Reading a nanobody interface on the toxin CcdB

What does this site ask of a binder? The target is the toxin CcdB from Acetobacteraceae, in a sequence that may be one domain of the protein, and the binder is a nanobody. The chemical problem is a mixed surface: a greasy patch lies close to polar strand residues, small hydroxyl side chains and a positively charged arginine. A binder has to cover the first without leaving the others unsatisfied. All structures and all shifts in binding described here are computed, not measured.

Target sequence: MQHDLFANPSRRSRPLYPLIVALQANIVGGESEMIAPLTPVTPGTPITRLLPIVEHGGGRYAVMFPLMTNLSARLLRHPVGSIAHYRDDLTRALDWLFFGI
Starting nanobody, the first current lead: DVQLQESGGGSVQAGGSLTLSCTASGLAIAFLNIGWYRQAPGKERELIATITFGGKTNYKDSVQGRFIITRDNTGDNTKSTVTLQMNRLKPEDTAVYYCNTFDPVRDDETWGQGTRVTVSS

Residues are numbered sequentially along each chain, not by an antibody scheme. On the target, L51, M64, P66 and L67 form much of the greasy patch, T69 and N70 lie on a strand, and S10, R12 and S13 sit in a loop. In the starting model, the binder's CDR1 and CDR2 loops lie mainly over the greasy patch, while CDR3 reaches the strand and the loop around R12.

In which direction does F53Y, a change in the binder's CDR2, push binding?

Result: Nowhere; predicted binding stays about where it was, and the current lead is kept. F53 rests against T39, P46 and M64 of the target. Y53 keeps all three neighbours, touches T45 as well and forms a hydrogen bond with it. The two side chains are both aromatic and similar in size, which probably explains why so little changes. The extra hydrogen bond brings no predicted gain.

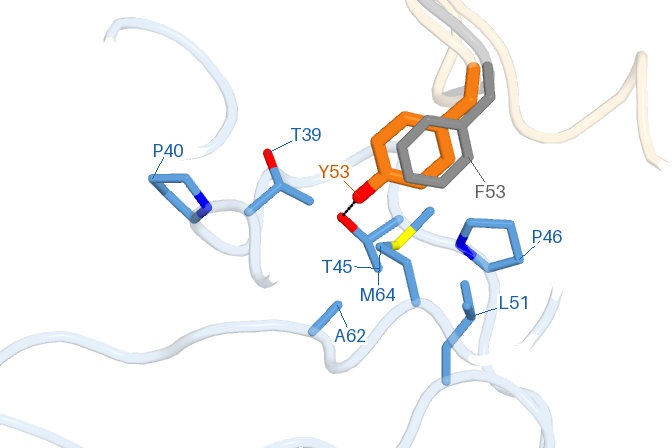
Close-up of F53Y, with the old side chain in gray, the new one in orange and target residues in blue, including T39, T45, P46 and M64. The close-ups each come from a single predicted structure, whose polar contacts are dashed; the discussion ignores those that don't recur across predictions.

Is binding to the target preserved, improved, or reduced following D107S, a change in CDR3?

Result: Reduced, by a large predicted margin, so the current lead stands. D107 of the binder hydrogen-bonds to S10 and S13 on the target. With S107, the model no longer settles on a dependable placement, so no replacement contacts can be read from it. Serine is shorter and carries no charge, and a likely reason for the loss is that it cannot stand in for the acid beside these hydroxyl groups.

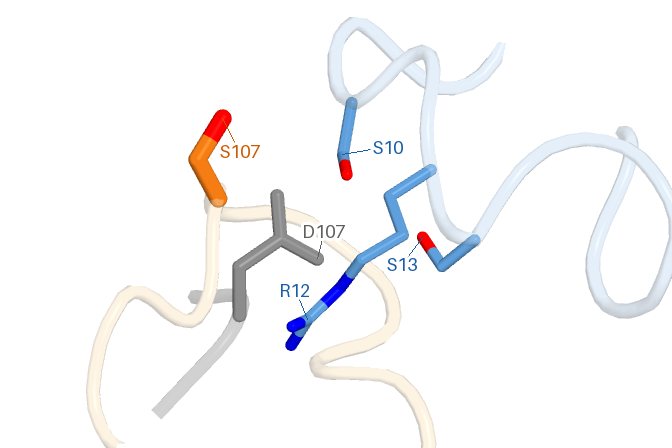
Close-up of D107S, with target residues S10, R12 and S13.

Is complex formation with the target favoured or disfavoured by F31I, a change in CDR1?

Result: Disfavoured, strongly, according to the prediction; the current lead is unchanged. F31 lies over the target's greasy patch, touching L51, M64, P66 and L67. Isoleucine is also greasy, yet the variant has no reliable modelled pose. The inference is that this patch wants the broad, flat ring of phenylalanine, and not just any hydrophobic side chain.

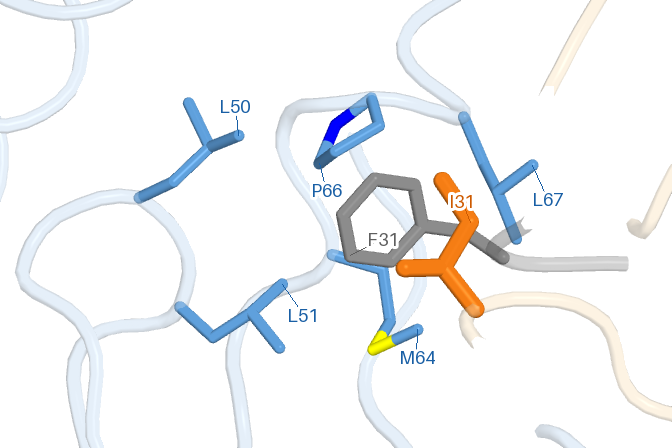
Close-up of F31I, with target residues L50, L51, M64, P66 and L67.

State how the E109L substitution, in CDR3, alters the interaction between the binder and the target.

Result: The interaction is greatly diminished in the prediction, and the variant is not carried forward. E109 forms a salt bridge with the target's R12 and also lies against it. L109 has no charge to offer, and the model loses confidence in how the two proteins fit together. Leaving the positive charge of R12 without its partner is the probable cost.

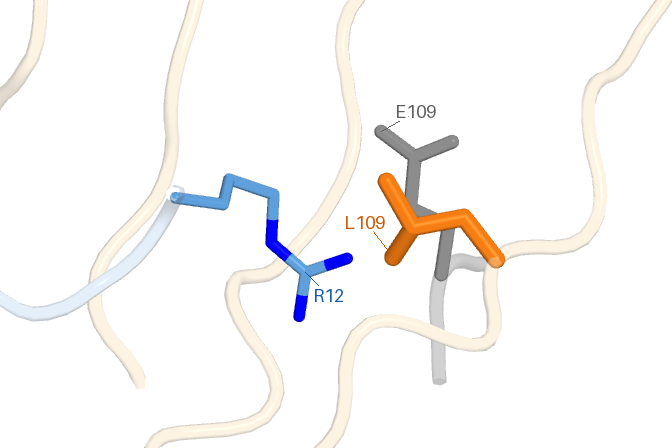
Close-up of E109L, with target residue R12.

Predict the outcome of P104D, in CDR3, on complex formation with the target.

Result: Complex formation is predicted to be strongly disfavoured, and the current lead remains. P104 rests on Y17 and L67 of the target, while its backbone hydrogen-bonds to N8 and S13. The D104 variant gives no trustworthy pose. A plausible reason is that a charged side chain is poorly suited to a place where a compact, nonpolar one had been touching a leucine and an aromatic ring.

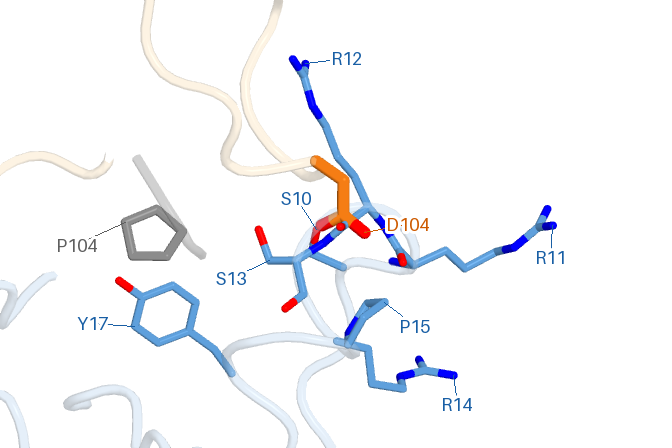
Close-up of P104D, the variant laid onto the earlier design's pose, with target residues including R12, S13 and Y17.

In which direction does F31V, in CDR1, push binding?

Result: Downward, plainly though not drastically in the prediction, so the current lead is retained. V31 still touches P66 and L67 on the target but no longer reaches L51 or M64. Elsewhere, the binder's N33 gains contact with L16 and P104 with P37, while A28 loses P66, F102 loses R12 and V105 loses P37. Valine is smaller than phenylalanine and has no ring, so it probably covers too little of the patch.

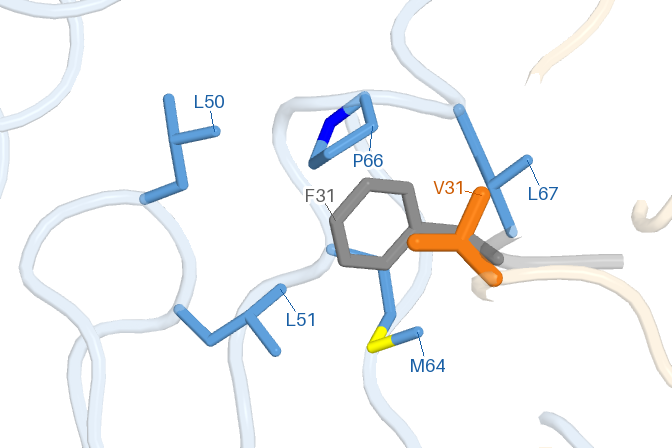
Close-up of F31V, with target residues L50, L51, M64, P66 and L67.

Is binding to the target preserved, improved, or reduced following A28L + F53L + E109S, which spans all three CDRs?

Result: Reduced, with a large predicted loss; the current lead holds. Before the changes, A28 touches P66, F53 covers T39, P46 and M64, and E109 pairs with R12. None of the three new side chains has a dependable modelled position. Losing the acid opposite R12 may contribute, as E109L on its own is also predicted to be costly, but this variant cannot divide the loss among its three changes.

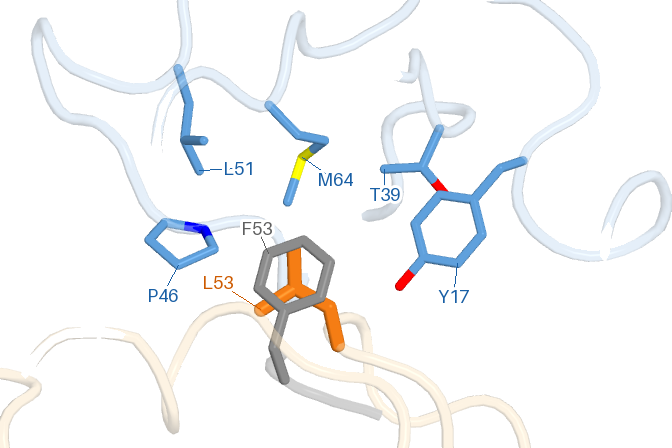
Close-up of F53L from this variant, with target residues Y17, T39, P46, L51 and M64.

Is complex formation with the target favoured or disfavoured by D103I, in CDR3?

Result: Favoured, by a clear predicted margin, so this variant becomes the current lead. D103 only grazes S13 on the target, and I103 makes no steady contact at all. The neighbours shift instead: the backbone of P104 gives up its hydrogen bonds to N8 and S13, the backbone of V105 picks up one to S13, and V105 moves off T69. These contacts do not explain the improvement, which may come from how the loop settles.

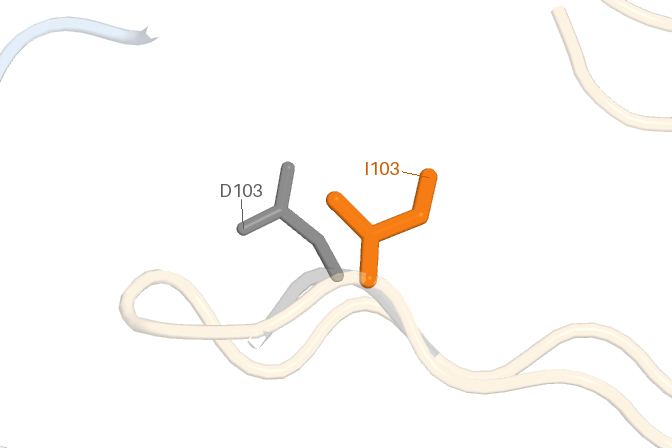
Close-up of D103I, where no target residue is close enough to be drawn.

State how the F31I substitution, now made on the new lead, alters the interaction between the binder and the target.

Result: The interaction is again greatly diminished in the prediction, and the lead does not change. In this background F31 touches L50 as well as L51, M64, P66 and L67. I31 once more leaves the model without a confident placement. The same change fails in both backgrounds, which supports the inference that an aromatic ring matters here.

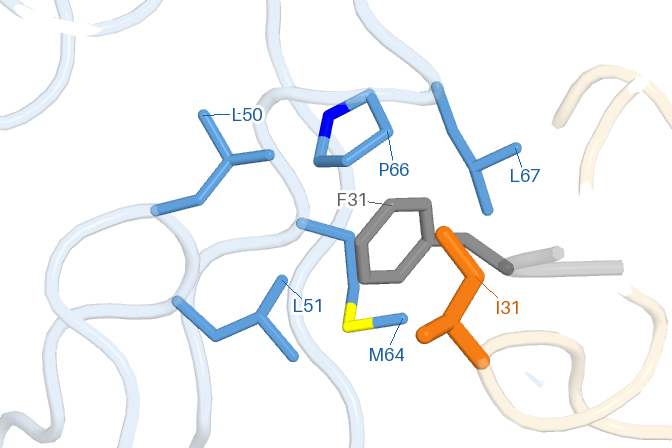
Close-up of F31I on the new lead, with target residues L50, L51, M64, P66 and L67.

Predict the outcome of G54I + P104F + R106L, one change in CDR2 and two in CDR3, on complex formation with the target.

Result: Complex formation is predicted to be strongly disfavoured, and the current lead is kept. G54 lies just within reach of the target's G44, P104 rests on Y17 and L67, and R106 touches T69 while hydrogen-bonding to both the backbone and the side chain of N70. No reliable pose emerges for the variant. Leucine cannot make the hydrogen bonds of R106, a possible part of the cost, but the three changes cannot be separated here.

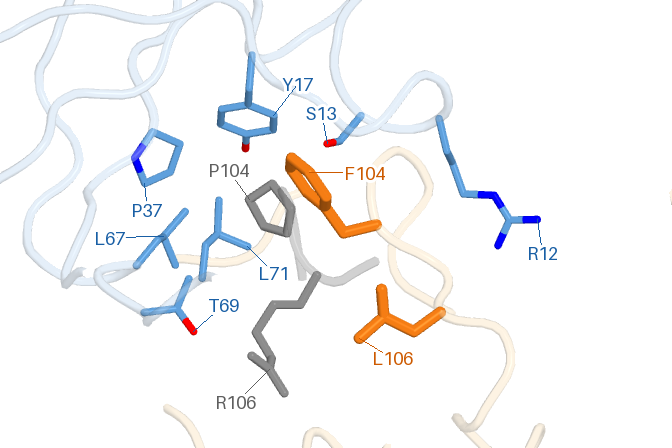
Close-up of P104F and R106L, the variant laid onto the earlier design's pose, with target residues including Y17, L67 and T69.

In which direction does D107N, in CDR3, push binding?

Result: Downward, and far, in the prediction; the lead stays as it was. D107 hydrogen-bonds to S10 and S13 and lies against R12 of the target. N107 keeps only the hydrogen bond to S10, while the binder's P104 gains contact with P37. Asparagine is close to aspartate in size but has no negative charge, so the charge itself probably matters next to R12. That reading also fits the earlier loss with D107S.

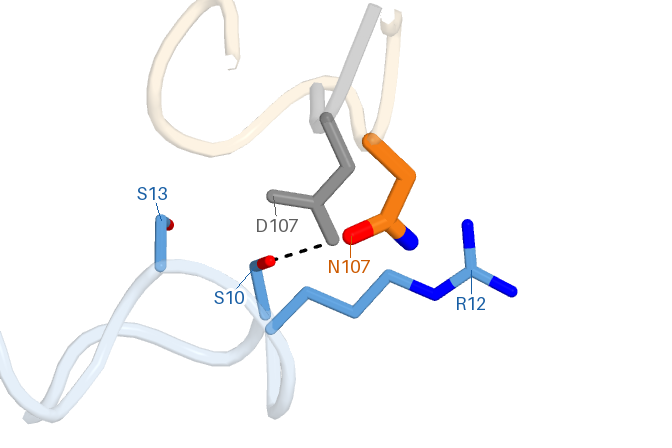
Close-up of D107N, with target residues S10, R12 and S13.

Is binding to the target preserved, improved, or reduced following F31L + G54L + P104N, with one change in each CDR?

Result: Reduced, severely, by prediction, so the variant is set aside. The changes touch the aromatic cover over the greasy patch, a glycine close to G44 and the proline on Y17 and L67. None of the new side chains is placed with confidence. Leucine has no ring to replace that of F31, which may account for some of the loss, though the joint result does not show how much.

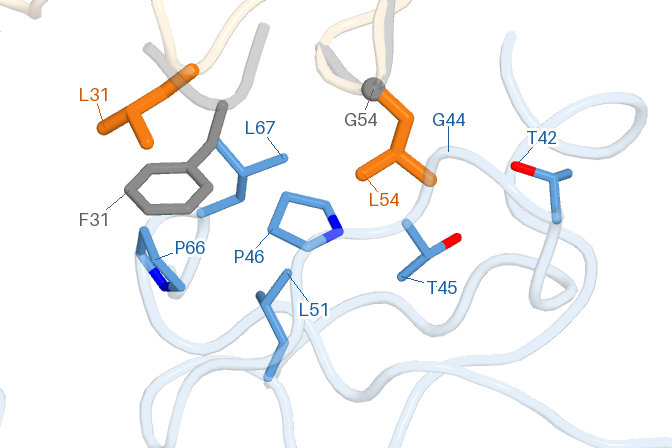
Close-up of F31L and G54L, the variant laid onto the earlier design's pose, with target residues including G44, P46, L51 and P66.

Is complex formation with the target favoured or disfavoured by F102K + P104A + E109I, all in CDR3?

Result: Disfavoured, with a large predicted loss, and the current lead remains. F102 lies against R12 and S13, P104 against Y17 and L67, and E109 forms the salt bridge with R12. The variant has no dependable pose. It adds a positive charge near R12 and removes a negative one, a combination likely to be unfavourable, but the share of each change is unknown.

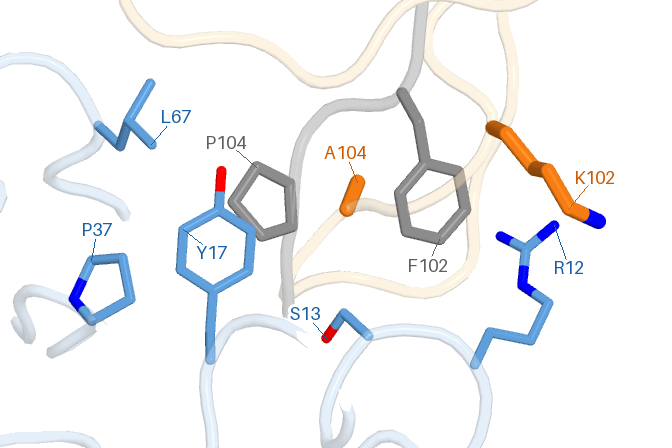
Close-up of P104A and F102K, with target residues R12, S13, Y17, P37 and L67.

State how the R106F substitution, in CDR3, alters the interaction between the binder and the target.

Result: The interaction is greatly diminished in the prediction, leaving the lead in place. R106 touches T69 and hydrogen-bonds to N70 through both that residue's backbone and its side chain. F106 is large enough to fill space but cannot form those hydrogen bonds with its side chain, and the modelled complex loses its definition. The polar strand probably needs the arginine's hydrogen-bonding ability more than its bulk.

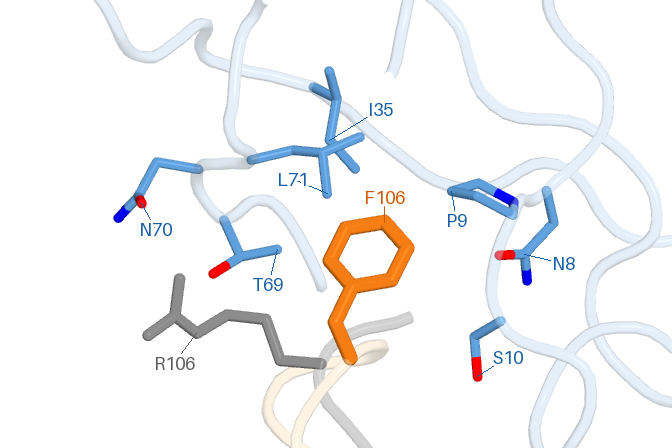
Close-up of R106F, with target residues including I35, T69, N70 and L71.

Predict the outcome of T52I, in CDR2, on complex formation with the target.

Result: Complex formation is predicted to be clearly favoured, and this variant becomes the current lead. T52 has no steady contact with the target, whereas I52 lies against L16. Around it, L27 now meets P66, and F53 adds T45 and L51. In exchange, A28 leaves P66, while F31 and L32 both leave L67. Swapping a polar side chain for a greasy one beside a leucine is a reasonable explanation for the gain.

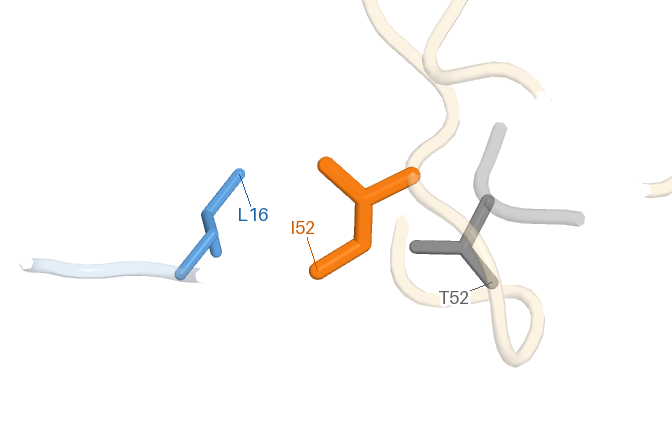
Close-up of T52I, with target residue L16.

In which direction does L27I + F102H + D108S, one change in CDR1 and two in CDR3, push binding?

Result: Upward, by a clear predicted margin, and the variant is taken forward as the lead. L27 touches P66, while I27 touches L67 instead. F102 lies against R12 and S13; H102 keeps R12 and adds a hydrogen bond to it. Position 108 has no steady contact before or after. V105 leaves P9 and I20, and D107 loses its hydrogen bond to S13. The new polar link to R12 may help, but the gain belongs to the three changes together.

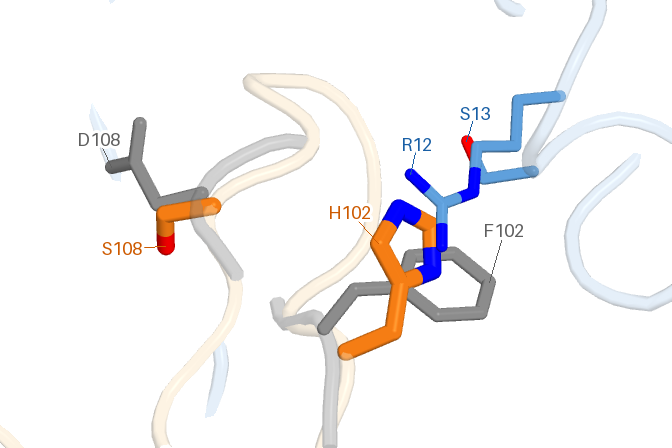
Close-up of F102H and D108S, with target residues R12 and S13.

The last variant is the best design overall. It carries L27I + T52I + F102H + D103I + D108S, and its predicted binding is far better than that of the starting nanobody, with a confidently modelled interface.

Final nanobody: DVQLQESGGGSVQAGGSLTLSCTASGIAIAFLNIGWYRQAPGKERELIATIIFGGKTNYKDSVQGRFIITRDNTGDNTKSTVTLQMNRLKPEDTAVYYCNTHIPVRDSETWGQGTRVTVSS

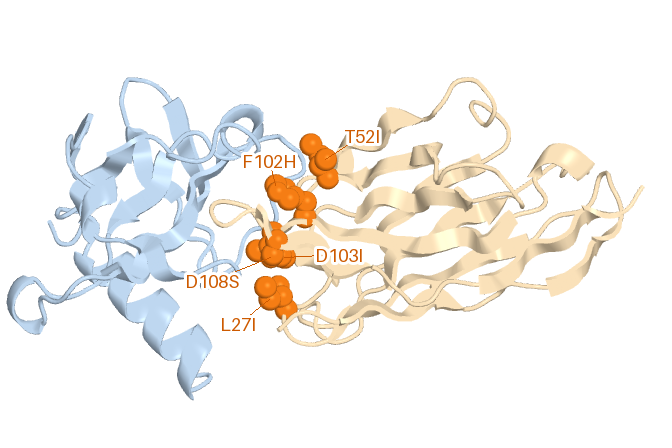
The whole final complex, with the target in pale blue, the binder in pale orange and the side chains that differ from the start as orange spheres.

What, then, does this target want from a binder? The predictions favour an aromatic side chain at position 31, over L50, L51, M64 and P66. Valine and isoleucine both lose ground there, and leucine appears only in a failing combination. Position 53 also suits an aromatic residue: phenylalanine and tyrosine come out about equal, while leucine is untested on its own.

Around the target's R12, the predictions favour keeping acids at 107 and 109. Neither serine nor asparagine replaces D107, and leucine does not replace E109. Histidine is accepted at 102 as part of a successful combination, whereas lysine there appears only in a failing one. At 106, arginine serves T69 and N70, and phenylalanine is a poor substitute.

Proline at 104 is best left alone. Aspartate fails there by itself, while phenylalanine, asparagine and alanine fail only alongside other changes, so their own effects remain open. The same doubt covers larger residues at 54. Isoleucine is favoured at 52, where it meets L16, and at 103, where the contacts give no clear reason. Isoleucine at 27 and serine at 108 come with a predicted gain, but neither has been tested alone.

In short, the predictions favour rings over the greasy patch, acids facing R12 and an arginine on the polar strand. They warn against trading away those charges, or assuming that any greasy side chain can replace a ring.